Substitutions in a nanobody against a bacterial DUF2442 protein

The surface this nanobody covers on its target, a bacterial DUF2442 domain-containing protein, runs from a hydrophobic patch between helices, past an exposed glutamate, to a strand near the C-terminus.

Target: MFYPIAVKALPSYKLHIEYSDGVIGKLDVSHLVGKGVFAFWNDYHNFEKVYISHNRAIAWSDEIDICPDAAYMEITGKTPHEVFPTLRKELVHA

Starting nanobody: EVQLVESGGGLVQPGGSLRLSCTASGMIFGIYEMGWYRQAPGNQRELAATITIFGRIDYADSVKGRFTISRDKNTVYLQMNSLKPEDTAVYYCHLFPLGRRLRGPEYWGQGTQVTVSS

Modelled complex:
Amino acid sequence: MFYPIAVKALPSYKLHIEYSDGVIGKLDVSHLVGKGVFAFWNDYHNFEKVYISHNRAIAWSDEIDICPDAAYMEITGKTPHEVFPTLRKELVHA
Amino acid sequence: EVQLVESGGGLVQPGGSLRLSCTASGMIFGIYEMGWYRQAPGNQRELAATITIFGRIDYADSVKGRFTISRDKNTVYLQMNSLKPEDTAVYYCHLFPLGRRLRGPEYWGQGTQVTVSS
């Protein structure tokens, strides 16, 4: 089981993130800037206020966060199947 | 109920172009990764292109420089240029949903035929 324990904003919309299992990495979130709730980041001082929330989200407010599992997969390059080996395979018929 | 709506396939001459699209609806959570896998007759399904919510892109070596993947929310696009007969395949939209500590199933589209022939 892994969860984030520390986060810090870096220049150019990057985050330094540390996880409970010792994974440490940088995440580039620039592709989200200006989109939806992330318009909040248009003021860079707002982006810099990132923290680990009580429920272990990577957050800027109660309304603005990113999924720590997605960040983990992005940092490590691991596939969802590598991270969660119990995923079901299913073809959904439309 | 999750639904994947694919479009854009068809028959094209060598050197031509096609643009595939795939829109996901019915998701309660966001989508971490979307993309396209392809399968030619007699072959295993292989990655063509994928893109994550953070913008990380993976291409098969055989399509690099000719295919461009892009994403707008729950819609993924594959611009296929300089098409070759070897690109002939069924192209399957694929997505992996986002969620805390638990993942729902991955999703596959019904497939879109792309045929490159003179």

All structures and binding changes here are computed from models of each mutant, not measured. Residues are numbered sequentially along each chain, without an antibody numbering scheme.

At the start, the binder's CDR2 sets Phe54 into the patch, while its Tyr32, Thr52 and Arg56 surround target Glu74. CDR3 reaches toward target Phe84 and Val92. Substitutions always refer to the binder.

Mutant 1. R56L in CDR2, compared with the starting design, produces looser predicted binding. Arg56 lies against target Glu74 and forms a salt bridge with it, whereas the mutant has no reliable docking position. Leucine offers the carboxylate no polar partner, which may explain the loss.

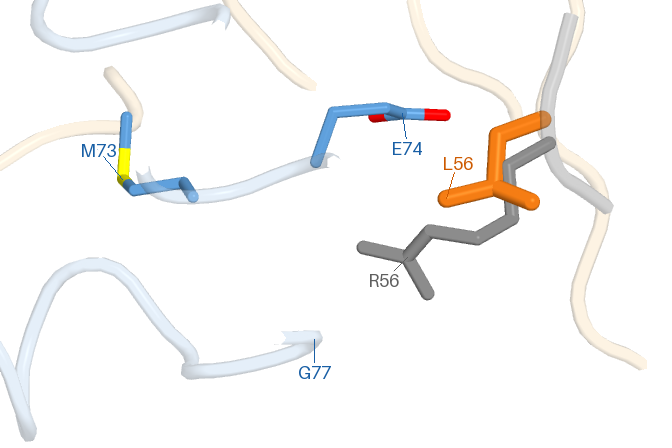
R56L overlaid on the earlier pose near target Met73, Glu74 and Gly77, with the old side chain gray, the new one orange and target residues blue. Each close-up shows one of several predicted models, with close polar atoms joined by dashes; the description keeps to bonds found in a majority of the models.

Mutant 2. Once G55V and R101Y are introduced, the modelled interaction weakens. Gly55 in CDR2 grazes target His31, and Arg101 in CDR3 hydrogen-bonds to the backbone of target Phe2. The mutant cannot be placed with confidence, and either substitution could be responsible.

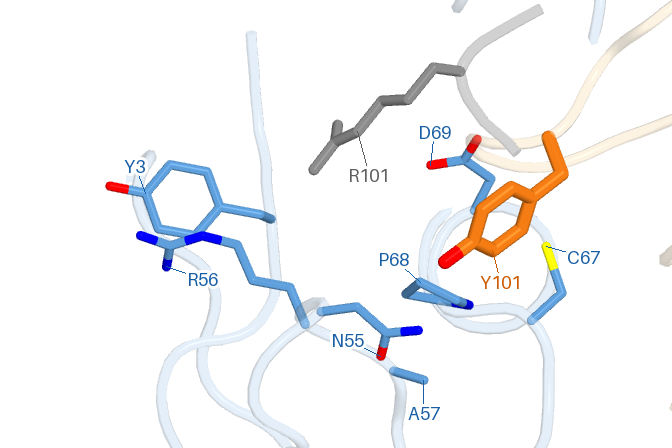
R101Y overlaid on the earlier pose near target Tyr3, Cys67, Pro68 and Asp69.

Mutant 3. Predicted affinity following R101D, R103G and P105A, all in CDR3, turns out essentially unchanged. Asp101 gives up the bond to target Phe2, Gly103 loses most of its contact with target Phe84, and Ala105 only brushes the target. In possible compensation, binder Phe96 reaches Phe84 and Gly104 pairs with the backbone of target Arg88. The starting design remains the reference.

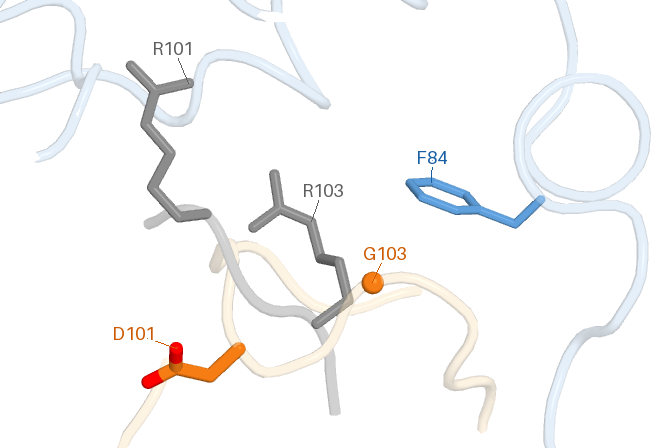
R101D and R103G near target Phe84, with the old binder overlaid on the new pose.

Mutant 4. F54N, G55D and R100H together produce looser predicted binding, with no dependable pose. Phe54 lies against target Leu27, Val29, Leu32 and Ala70, while Gly55 and Arg100 make only glancing contacts. Putting polar asparagine into that greasy patch is a plausible cause, though the three substitutions are not separated.

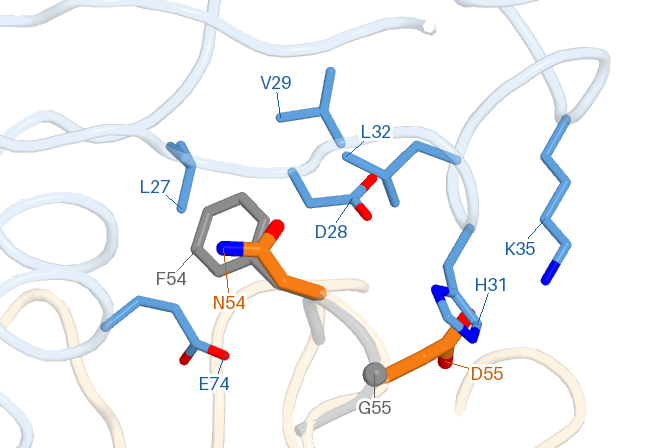
F54N and G55D overlaid on the earlier pose near target Leu27, Val29, His31 and Leu32.

Mutant 5. Once R103W and E106Q are introduced in CDR3, the computed interaction weakens. Arg103 rests on target Phe84 and Glu106 hydrogen-bonds to target His81, but the mutant's placement is uncertain. The added bulk or the lost negative charge might be to blame.

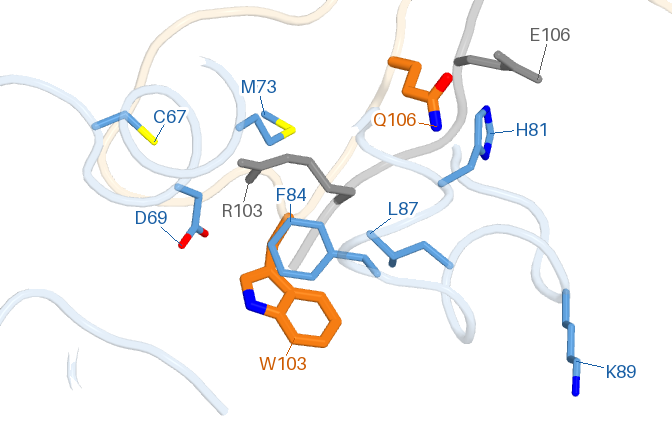
E106Q and R103W with target residues including His81, Phe84 and Leu87.

Mutant 6. Predicted affinity following F54W turns out lower, and the mutant docks unreliably. Tryptophan is aromatic too, so the patch around target Leu27, Val29 and Ala70 probably selects for size and shape as well as hydrophobicity.

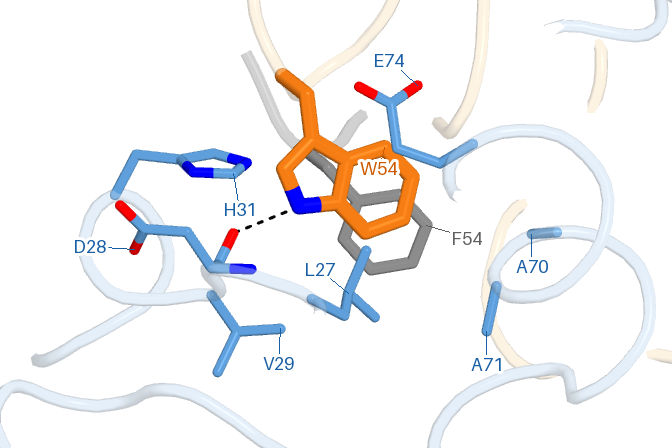
F54W with target residues including Leu27, Val29, Ala70 and Ala71.

Mutant 7. G55T, L98I and G99L, compared with the starting design, produce looser predicted binding. In CDR3, Leu98 sits against target Cys67 and Gly99 skims it. No trustworthy pose emerges, perhaps because replacing two glycines restricts the loops, but no single cause is isolated.

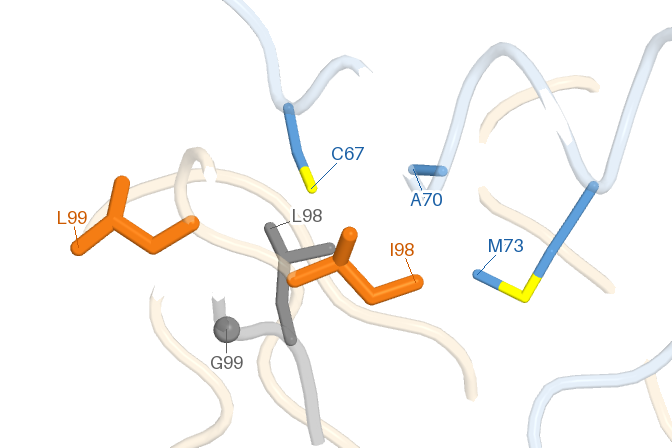
L98I and G99L near target Cys67, Ala70 and Met73.

Mutant 8. Once P105A is introduced alone, the modelled interaction strengthens. Pro105 hardly reaches target Arg88 and Glu90, whereas Ala105 settles against Glu90. Binder Val2 gains a backbone hydrogen bond with target His93, although Arg101 and Gln110 lose hydrogen bonds. Removing the proline ring may let CDR3 fit the target strand better. This becomes the best design so far.

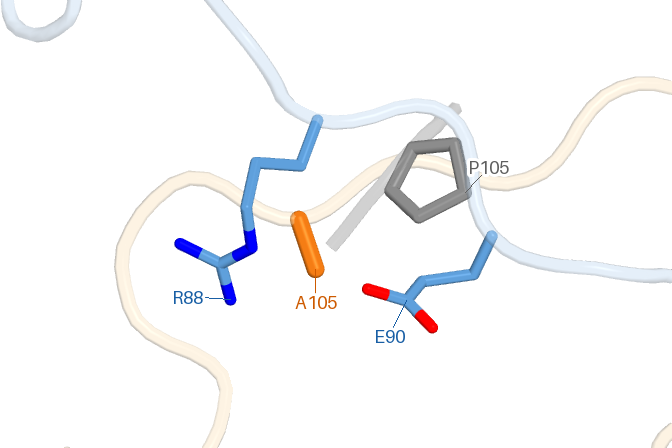
P105A beside target Arg88 and Glu90.

Mutant 9. Predicted affinity following L102I and G104P turns out higher, and both are kept. Position 102 goes from a faint contact with target Arg88 to no consistent contact. Gly104 bonds to the Arg88 backbone, while Pro104 instead lies against target Phe84. Elsewhere, binder Phe54 reaches target Ile66, and Tyr32 bonds to the Glu74 backbone. Proline may both stiffen the loop and cover the aromatic ring, though the gain belongs to the pair.

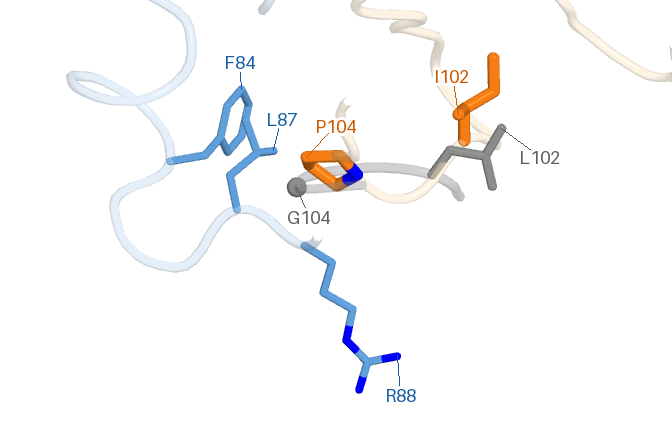
G104P and L102I near target Phe84, Leu87 and Arg88.

Mutant 10. F54Q, compared with the best design so far, produces much looser predicted binding and no credible pose. Phe54 now touches target Ile66 as well as Leu27, Val29 and Leu32. A flexible, polar glutamine is presumably a poor replacement for a ring in these surroundings.

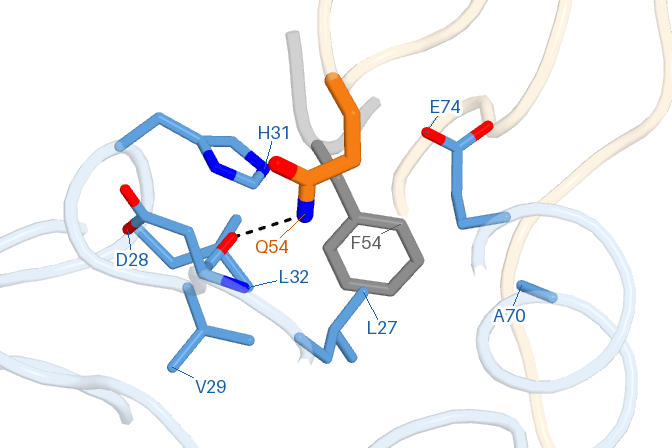
F54Q with target residues including Leu27, Val29, Leu32 and Ala70.

Mutant 11. Once G55D and A105P are introduced, the computed interaction weakens sharply and the pose becomes uncertain. Gly55 and Ala105 touch the target only lightly here, so lost contacts explain little. Backbone strain is possible at either site, and the restored proline undoes an earlier gain.

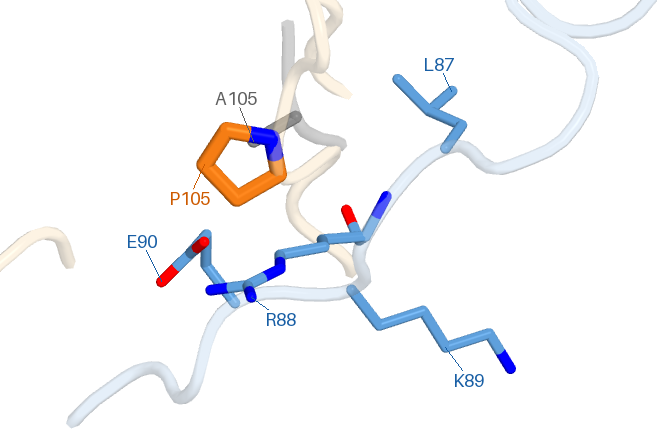
A105P overlaid on the earlier pose beside target Leu87, Arg88, Lys89 and Glu90.

Mutant 12. Predicted affinity following I53P in CDR2 turns out far lower. Ile53 leans on target Leu32, while the mutant has no convincing placement. Proline removes a backbone NH and may distort the turn that presents neighboring Phe54.

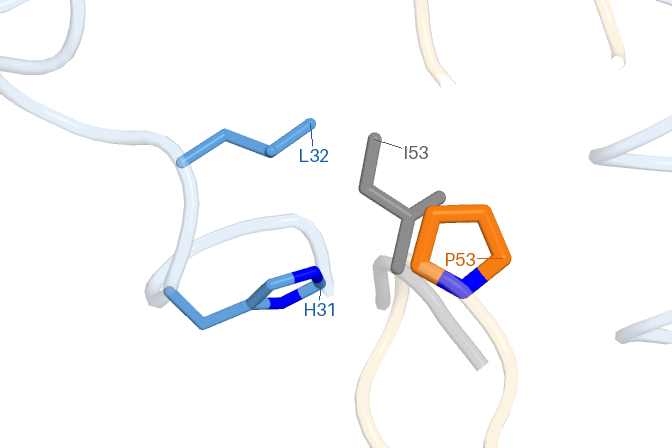
I53P near target His31 and Leu32.

Mutant 13. E33L in CDR1, compared with the best design so far, produces tighter predicted binding. Glu33 scarcely meets target Pro80, whereas Leu33 rests against it. A nonpolar side chain likely suits the proline ring better than a carboxylate does. Binder Leu98 loses contact with target Cys67, but the substitution is carried forward.

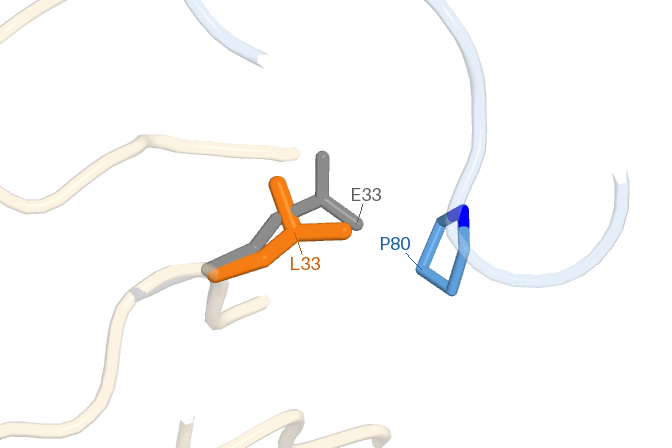
E33L beside target Pro80.

Mutant 14. Once I53L and L98A are introduced, the modelled interaction persists largely unaltered. Leu53 makes firmer contact with target Leu32 than Ile53 now does. Ala98 retains target Ala70 and reaches Cys67, but gives up Asp69 and Phe84. These shifts may cancel, and the pair is not adopted at this step.

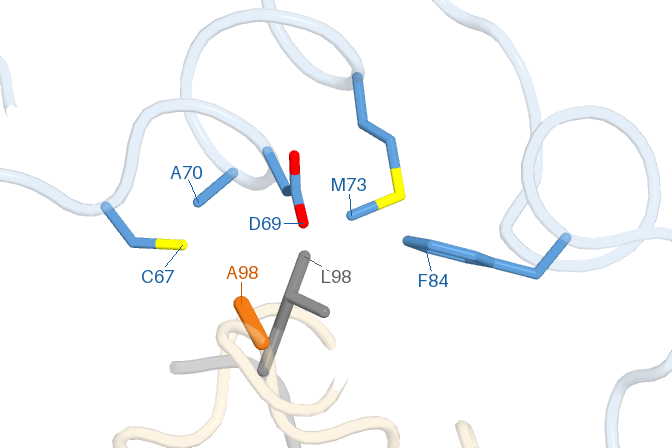
L98A with target Cys67, Asp69, Ala70, Met73 and Phe84.

Mutant 15. Predicted affinity following T52S, R56Y and E106D turns out far lower. Ser52 keeps its hydrogen bond to target Glu74 but loses the packing, and Tyr56 trades the salt bridge for a bond to the target Asp28 backbone. Asp106 still bonds to target His81 but loses Glu106's packing and its backbone pairing with Arg88 and Glu90. The binder's N-terminus also leaves target His93. Loosening along the strand may matter, though the substitutions share the result.

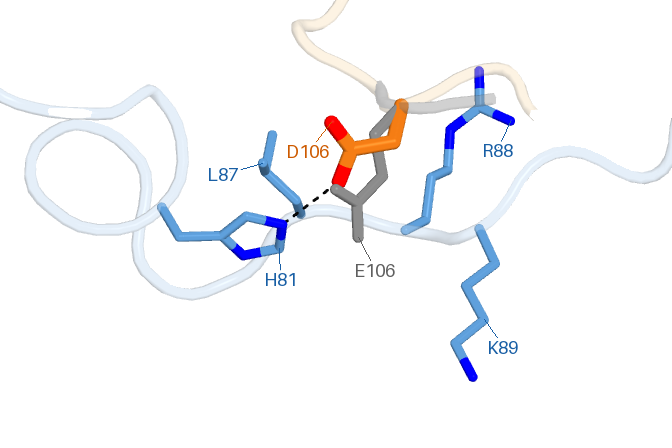
E106D with target His81, Leu87, Arg88 and Lys89.

Mutant 16. I53L, R56S and L98A, compared with the best design so far, produce tighter predicted binding, and all are kept. Leu53 and Ala98 make the same contacts as in mutant 14, so R56S accounts for the difference in this background. Ser56 replaces the salt bridge to target Glu74 with a hydrogen bond, which leucine could not offer. Binder Arg101 regains target Phe2 and forms a salt bridge with Asp69, and Pro104 pairs with the Arg88 backbone, while some His93 contacts go. A small polar residue may satisfy Glu74 while letting the binder settle differently.

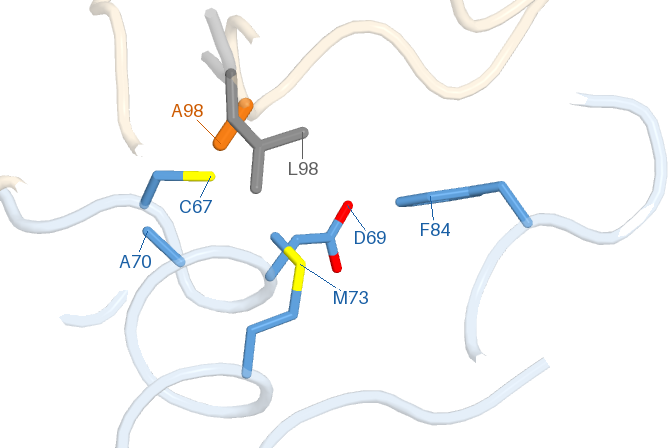
L98A among target Cys67, Asp69, Ala70, Met73 and Phe84.

Mutant 17. Once G55T is introduced alone, the computed interaction weakens. Thr55 presses against target His31, which glycine only grazes, but binder Leu53 and Phe54 both lose target Leu32, and Phe54 also loses Ile66. The added side chain seems to lever CDR2 away from the patch, so glycine stays.

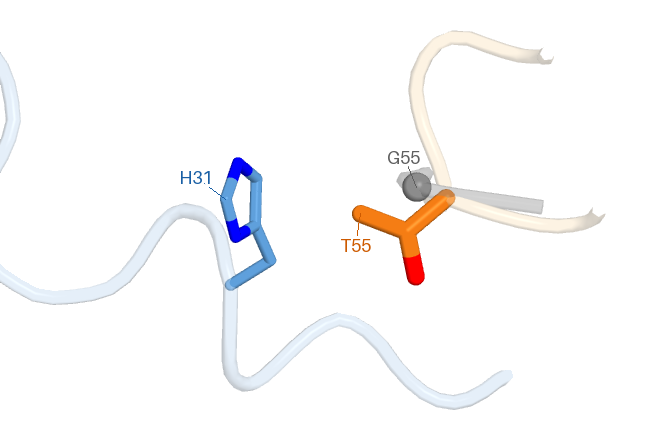
G55T beside target His31.

The best design overall is mutant 16, which carries E33L, I53L, R56S, L98A, L102I, G104P and P105A. It has a confidently modelled interface and is predicted to bind far better than the starting nanobody.

Final nanobody: EVQLVESGGGLVQPGGSLRLSCTASGMIFGIYLMGWYRQAPGNQRELAATITLFGSIDYADSVKGRFTISRDKNTVYLQMNSLKPEDTAVYYCHLFPAGRRIRPAEYWGQGTQVTVSS

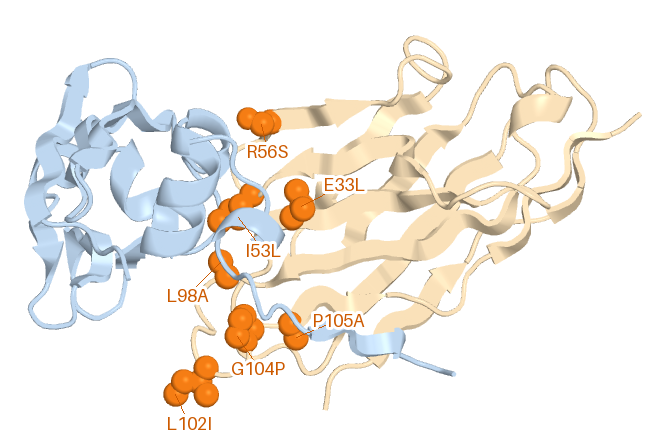
The final complex, with the target pale blue, the binder pale orange and side chains that differ from the start as orange spheres.

Against this target, the predictions favor phenylalanine at binder position 54, filling the patch around target Leu27, Val29, Leu32 and Ile66, with an aliphatic residue at 53 and glycine at 55. Target Glu74 is best served by hydrogen-bond donors, here Tyr32, Thr52 and Ser56, and a salt bridge is not required. Nonpolar Leu33, Phe96 and Pro104 cover target Pro80 and Phe84, and alanine suffices at 98. Arg101 pairs with target Asp69, although an earlier design tolerates its loss. Along the target strand from Arg88 to Val92, the models favor backbone pairing through Pro104, Glu106 and Trp108, with alanine at 105 and Glu106 also bonding to target His81.

The predictions argue against a polar or larger residue at 54, a side chain at 55, leucine at 56, and proline at 53 or 105. Replacing Glu106 also looks risky, though it is only tested alongside other substitutions.